Client: My target is a Mucorales DNA repair REX1-B-domain-containing protein, or possibly one domain of it: MSNPVLKKLQQLQRAQETRIALYQEFEEAYQDYLKEKCPEEQYSSICKIVTEGFQEVSWEIQAIESDFRDTDRADLAQLVRRLQLAEKEKLNDASTVRIQIYTIESKKGDMDYDATVEEAKQKLQHTMAEIQEAWDDIRQEMAEQAYEE

My starting minibinder is: MKSKQKPKKVIIQGNLELIGAFIDDYTKEEKRKLLDKVSEEMEDFLEDFNDENIKRIYENFKDDFEESIKKS

Predicted structure:
Amino acid sequence: MSNPVLKKLQQLQRAQETRIALYQEFEEAYQDYLKEKCPEEQYSSICKIVTEGFQEVSWEIQAIESDFRDTDRADLAQLVRRLQLAEKEKLNDASTVRIQIYTIESKKGDMDYDATVEEAKQKLQHTMAEIQEAWDDIRQEMAEQAYEE
Amino acid sequence: MKSKQKPKKVIIQGNLELIGAFIDDYTKEEKRKLLDKVSEEMEDFLEDFNDENIKRIYENFKDDFEESIKKS
């Protein structure tokens, strides 16, 4: 008799690791494209694959949240929801910051420091800290489940 | 400055497509905030760079978000 709550939390952890790998793959492709190490068509294809990957991870985690709700663990469903809201904010902030930096550099012609861009980067760092806090709480629950019976 | 490359549509497209892929997961308020952020950057950008492909990508993004806000 395995602990079904622990197994669900381990599934969540693996999904989160996939999401982290998708961010890494996206960033690597972007840097490779900027350095002319990959052609435009390959970069575009990677963006689409990564976007589909983010959607699949989100659907999987939403199913985990729903399952906790269906098994009378609304407390864990709420923790998963908190993680998802913070991850949604991160994805949006990172994407809008990337557009902002690119448009500024395209207009000015020189690398120039912009207080607006710096504030956006600091907001992104704050969101990443919120994700870490949510994940610390999830890991604490996993540890508690591992010691139950 | 004159030798600077034109903005590459695939960078803009990739980021807007990622944001837009989650349109059904956003609240009405989140959609408004995202549309405002993106519109500020893109409309200012398009005043300086009359790029028809980037304009179309942005307009499609804007139309999708405005329609979704209306339904919310």

Consultant: All the structures and mutation effects here come from computer prediction, not measurement.

Client: I'm worried p.Pro7Leu/p.Ala21Leu might wreck binding. Binder Pro7 rests on target Tyr102, and Ala21 on target Gln55, with a backbone hydrogen bond. Should I be?

Consultant: Yes, binding is predicted to worsen greatly. No reliable bound arrangement emerges, so neither leucine can be singled out.

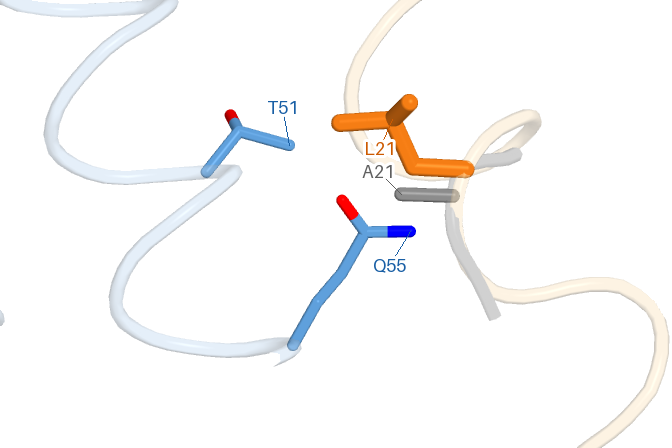
The p.Ala21Leu variant is overlaid on the earlier pose near Thr51 and Gln55, with the old side chain gray, the new one orange and target residues blue. These views use one predicted model apiece and draw its polar contacts as dashes; the discussion ignores those that don't recur across predictions.

Client: How would you describe the impact of p.Pro7Leu/p.Ala21Lys, replacing those same contacts?

Consultant: Strongly negative, the prediction says, again without a dependable pose. The shared Leu7 could be responsible, or position 21 may have little room for long side chains.

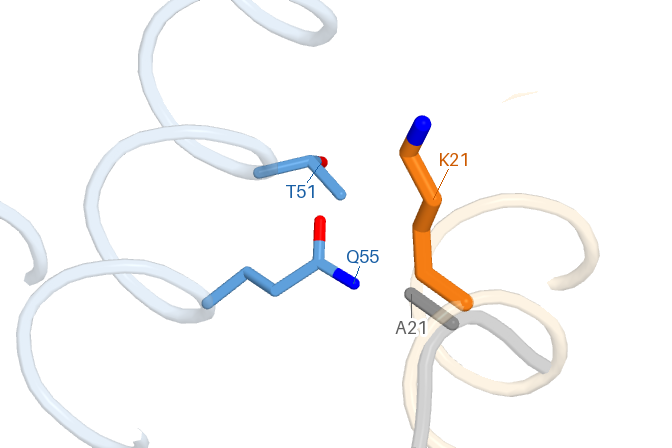
The p.Ala21Lys site is shown with target Thr51 and Gln55.

Client: How does p.Ile12Lys/p.Asp25Asn compare with the working design? Ile12 lies against target Tyr102, and Asp25 has a backbone hydrogen bond with target Lys88.

Consultant: It falls far short in predicted affinity, and its placement is uncertain. Putting a charge on a hydrophobic contact may be costly, though losing the aspartate's charge could also matter.

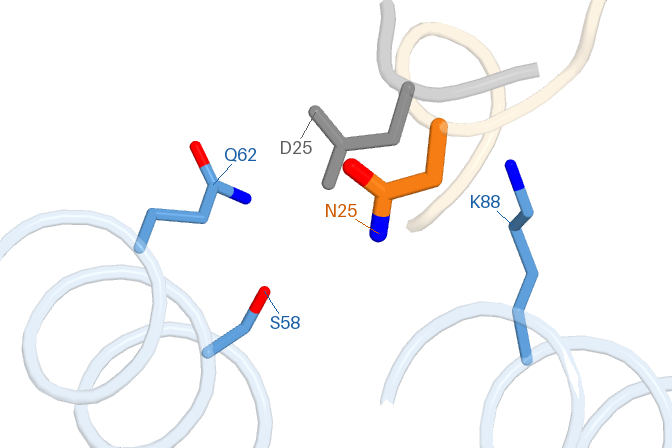
The p.Asp25Asn variant is overlaid on the earlier pose near target Ser58, Gln62 and Lys88.

Client: Should I worry about p.Leu16Asp/p.Leu34Tyr? The binder's Leu16 touches target Ile99, and its Leu34 touches target Asn92.

Consultant: Yes, expect much weaker binding. No convincing complex forms in the model. Aspartate is a poor partner for isoleucine and tyrosine adds bulk, so either could contribute.

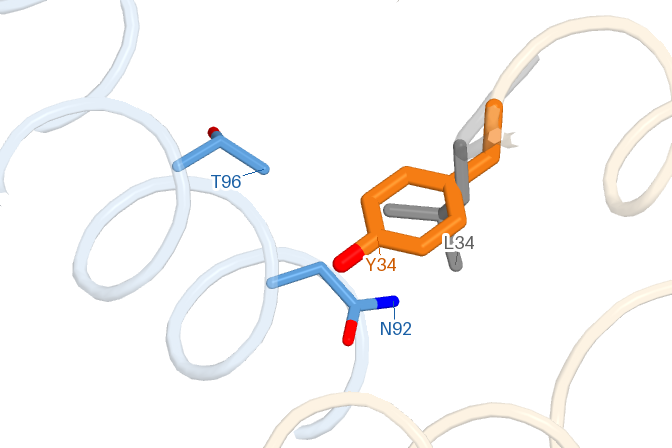
The p.Leu34Tyr variant is overlaid on the earlier pose beside target Asn92 and Thr96.

Client: What about p.Glu41Pro/p.Asp44Pro in the binder's second helix? Glu41 hydrogen-bonds to target Gln100 and Thr103, and Asp44 forms a salt bridge with target Lys107.

Consultant: Positive, by prediction, so this becomes the working design. Pro41 sits against Gln100, while Pro44 only grazes Lys107. Binder Met42 gains target Ile99, and Phe45 gains Tyr102 and Ser106, although binder Ile11 and Phe49 lose contacts. Prolines usually disrupt helices; here they may reshape one for better packing.

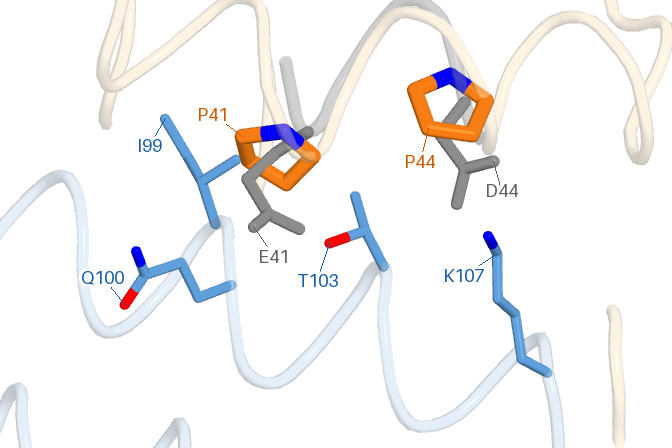
The p.Glu41Pro/p.Asp44Pro sites are shown with target Ile99, Gln100, Thr103 and Lys107.

Client: How does p.Lys8Leu/p.Phe22Thr measure up? Lys8 now touches target Tyr102, and Phe22 nestles among target Phe54, Gln55, Ser58 and Leu91.

Consultant: Its predicted binding is far poorer. Leu8 keeps Tyr102, but Thr22 leaves the ring's partners, touching Lys88 and hydrogen-bonding to Asn92 instead. A small polar side chain probably cannot replace that aromatic packing.

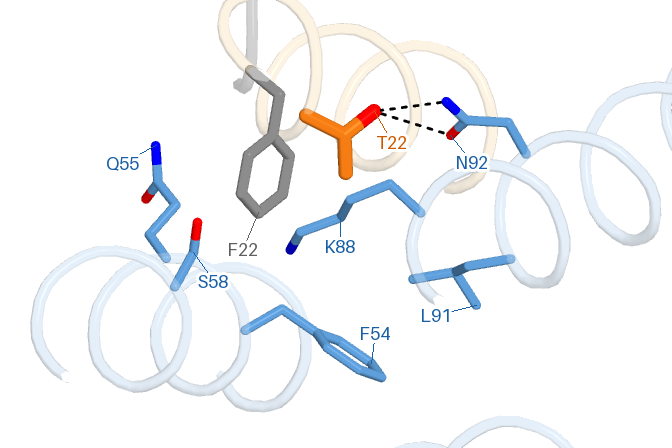
The p.Phe22Thr site is shown with target Phe54, Lys88, Leu91 and Asn92.

Client: Could p.Val10Thr/p.Phe22Tyr damage binding? It alters that same ring, plus Val10, which contacts target Tyr33, Glu40 and Tyr43.

Consultant: No, the prediction is an improvement, and both mutations are kept. Thr10 hydrogen-bonds to Glu40. Tyr22 still packs against Phe54 and Leu91 and adds a hydrogen bond to target Arg19. Binder Asp24 and Asp25 gain target Trp59 and Arg81 respectively, while Glu17 and Ala21 lose interactions. Each new hydroxyl plausibly helps by adding a polar partner while preserving shape.

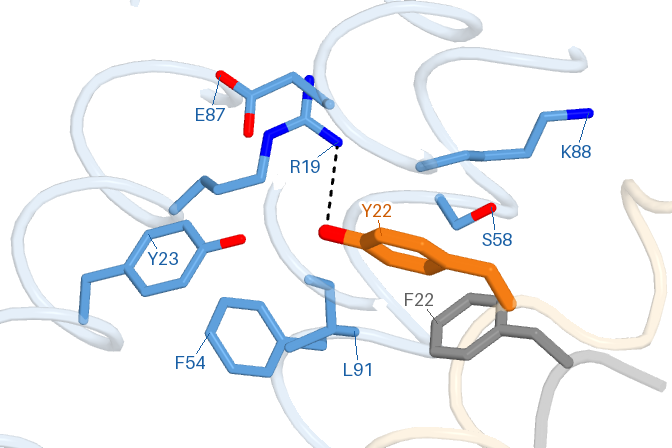
The p.Phe22Tyr site is shown with target Arg19, Phe54, Ser58, Lys88 and Leu91.

Client: What impact does p.Lys8Glu/p.Asp25Glu have? Lys8 now leans on target Tyr33, while Asp25 touches Gln62 and Lys88 besides its salt bridge to Arg81.

Consultant: Negative, according to the model. Glu8 hydrogen-bonds to Tyr33, and Glu25 to Ser58 and Gln62, but the Arg81 bridge disappears. So do the hydrogen bonds from binder Asn15 to target Arg98 and from Asp24 to Trp59. Glutamate may have the charge for position 25 without the geometry.

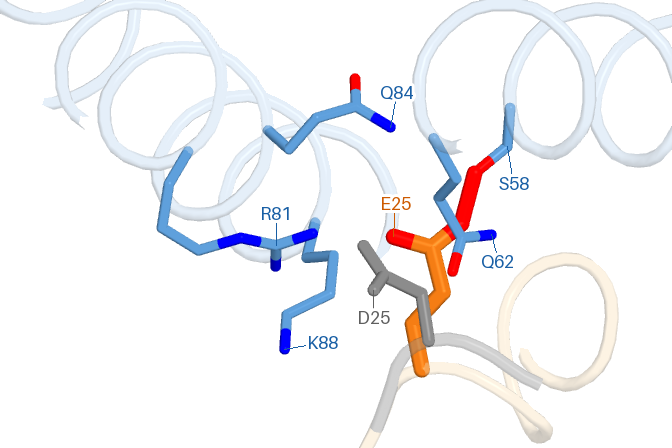
The p.Asp25Glu site is shown with target Ser58, Gln62, Arg81 and Lys88.

Client: Where does p.Leu18Gln/p.Tyr22Leu stand against the working design? Leu18 packs against target Phe26, Phe54 and Leu91, sharing the latter pair with Tyr22.

Consultant: Far below it in predicted affinity. The binder shifts, Gln18 retains only Leu91, Leu22 hardly reaches Lys88 and Leu91, and Asp25 loses Arg81 and Lys88. Adding polarity and removing a ring probably undermines this hydrophobic patch.

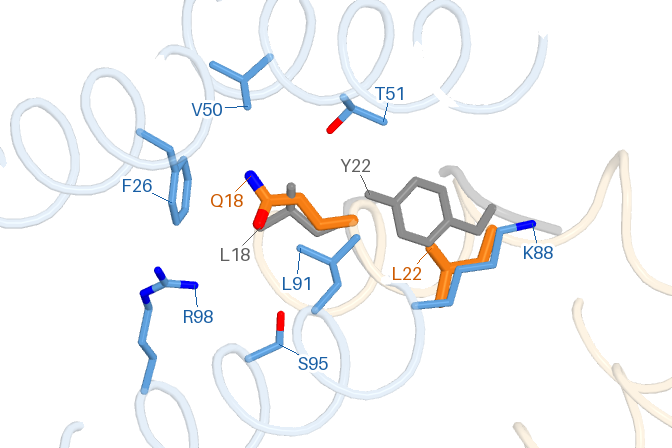
The p.Leu18Gln/p.Tyr22Leu sites are shown with target Phe26, Lys88 and Leu91.

Client: Is p.Pro7Gly/p.Leu18Phe a concern? Pro7 now only brushes target Tyr102, and Leu18 occupies that patch.

Consultant: Yes, predicted binding drops sharply, leaving no trustworthy pose. Phenylalanine might crowd the patch, or glycine might loosen the first helix.

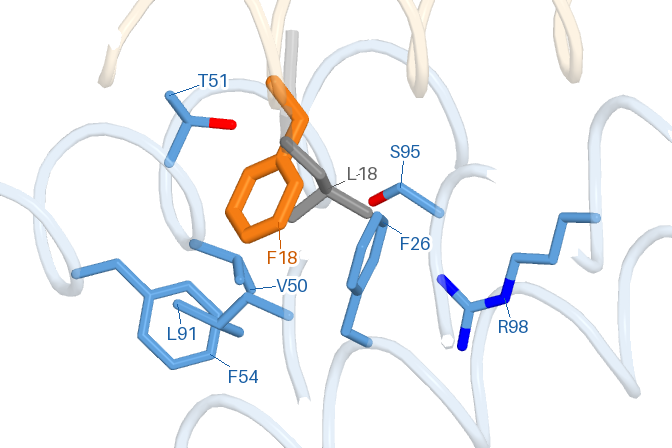
The p.Leu18Phe site is shown with target Phe26, Phe54 and Leu91.

Client: How would you rate p.Ile12Phe/p.Asp25Ala? Ile12 contacts target Ile99 and Tyr102, and Asp25 holds Arg81.

Consultant: Very negative, in the prediction, with no settled placement. Alanine cannot form the salt bridge, and phenylalanine may be too bulky, but their effects cannot be separated.

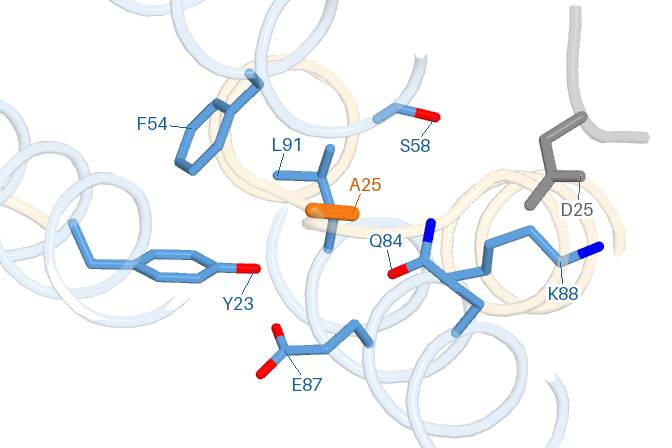
The p.Asp25Ala variant is overlaid on the earlier pose near target Ser58, Gln84 and Lys88.

Client: How does p.Leu16Phe/p.Glu30His compare? Leu16 sits on target Ile99, and binder Glu30 forms a salt bridge with target Lys88.

Consultant: It is predicted to bind far less well, and the model cannot place it confidently. Histidine gives up the negative charge, while a rigid ring may fit Ile99 less comfortably than leucine.

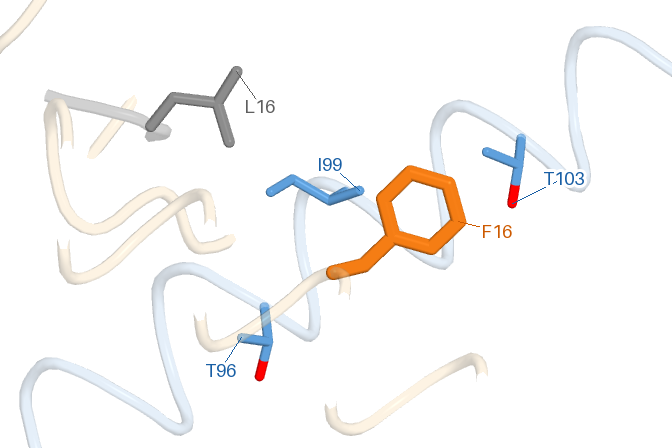
The p.Leu16Phe variant is overlaid on the earlier pose beside target Thr96, Ile99 and Thr103.

Client: Should p.Gly14Val/p.Tyr22Glu worry me? Gly14 scarcely touches target Cys47, while Tyr22 links target Arg19, Phe54 and Leu91.

Consultant: Yes, binding is predicted to worsen. The binder shifts, with Val14 against target Tyr43 and Cys47. Glu22 forms a salt bridge with Lys88, but binder Glu30 loses its own. That exchange probably cannot make up for the missing ring.

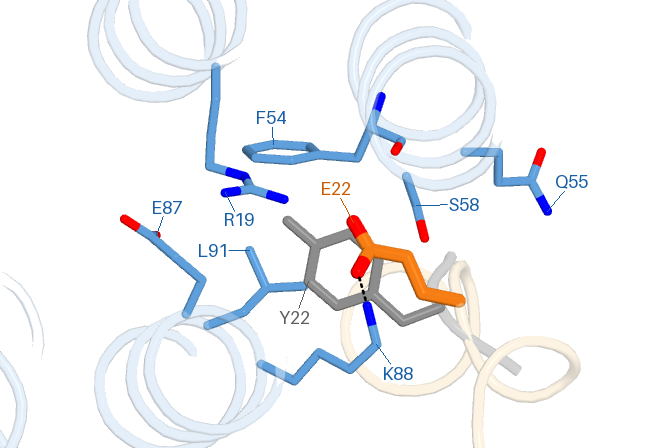
The p.Tyr22Glu site is shown with target Arg19, Phe54, Ser58, Lys88 and Leu91.

Client: What is the effect of p.Pro7Val/p.Glu17Gln? Pro7 skims target Tyr102, and Glu17 skims target Cys47, Lys48 and Thr51.

Consultant: Positive, as predicted here, and the working design takes both. Val7 packs against target Tyr33, while Gln17 stays peripheral. Binder Lys6 gains a salt bridge to Glu40, Thr10 a hydrogen bond to Tyr33, and Ile11 contact with Tyr43. Valine may seat this end of the helix better, although Gln17 could contribute.

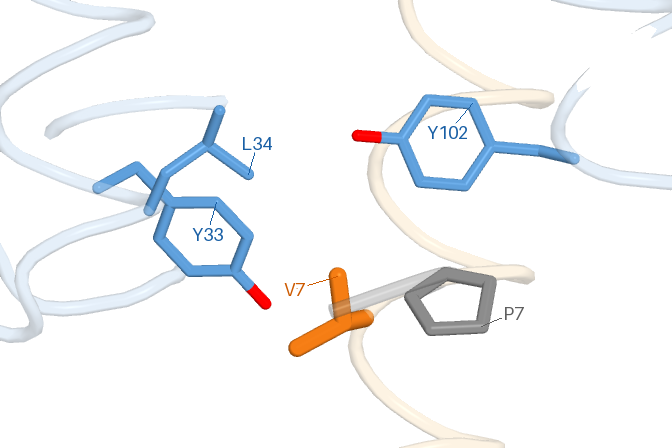
The p.Pro7Val site is shown with target Tyr33, Leu34 and Tyr102, with the old binder overlaid on the new pose.

Client: How does p.Lys6Arg/p.Asp48Glu compare? Lys6 pairs with target Glu40, and Asp48 now has no stable target contact.

Consultant: It closely matches the working design in predicted affinity and is not adopted. Arg6 preserves the salt bridge, and Glu48 just brushes target Glu105, so the interface seems little changed.

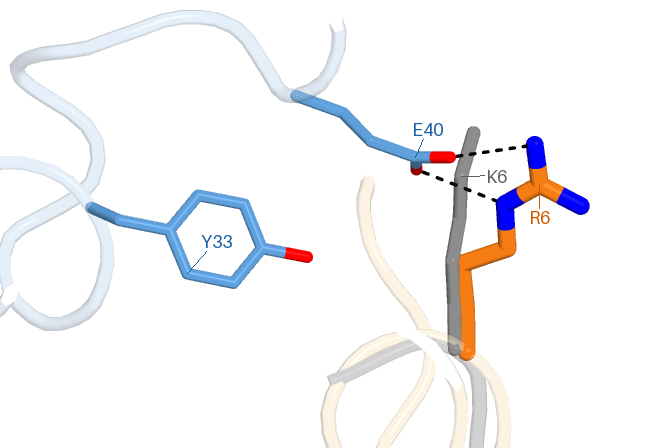
The p.Lys6Arg site is shown with target Tyr33 and Glu40.

Client: Might p.Lys6Arg/p.Ile11Val hurt? Lys6 has that bridge, and Ile11 sits among target Tyr30, Tyr33, Tyr43 and Tyr102.

Consultant: No, predicted binding is about the same, and the working design stands. Arg6 again holds Glu40. The shorter Val11 keeps Tyr30 and Tyr102, which apparently suffices.

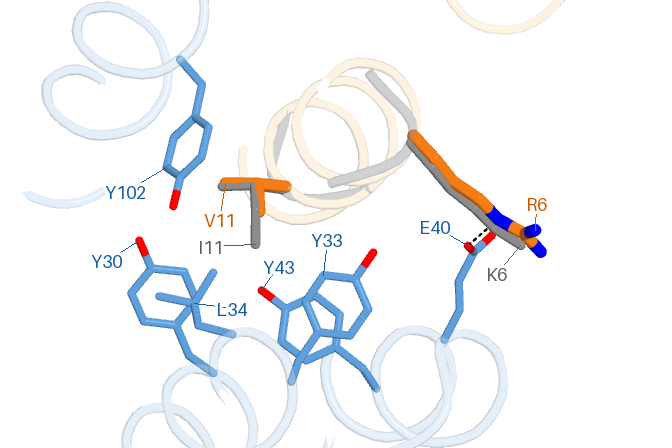
The p.Lys6Arg/p.Ile11Val sites are shown with target Tyr30, Tyr33, Glu40, Tyr43 and Tyr102.

Client: Which design is best overall?

Consultant: The one carrying p.Pro7Val/p.Val10Thr/p.Glu17Gln/p.Phe22Tyr/p.Glu41Pro/p.Asp44Pro. It has a confidently modelled interface and far better predicted binding than the start: MKSKQKVKKTIIQGNLQLIGAYIDDYTKEEKRKLLDKVSEPMEPFLEDFNDENIKRIYENFKDDFEESIKKS

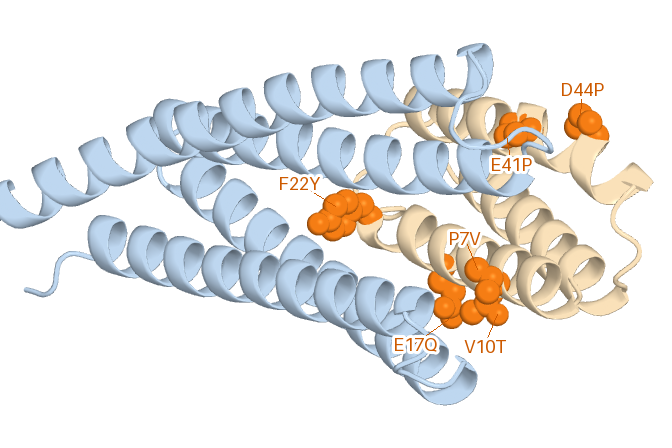
The final complex shows the target in pale blue, the binder in pale orange and the changed side chains as orange spheres.

Client: What does this target want from a binder?

Consultant: The predictions favor a first helix with Leu18 and an aromatic residue at 22, preferably tyrosine, against target Phe54 and Leu91. Aliphatic Ile12 and Leu16 suit the Tyr102 and Ile99 surface, and isoleucine or valine at 11 fits among the target's tyrosines. Val7 and Thr10 suit the region around Tyr33.

They also favor matched charges: lysine or arginine at 6 for target Glu40, Asp25 for Arg81 and Glu30 for Lys88. In the second helix, the prolines at 41 and 44 are favored together, with Met42 resting on target Ile99.

They argue against losing the ring at 22, replacing Asp25, putting charged, polar or aromatic residues at 12, 16 or 18, enlarging Ala21, and using leucine or glycine at 7. Mutations always came in pairs, so each single-position preference remains an inference.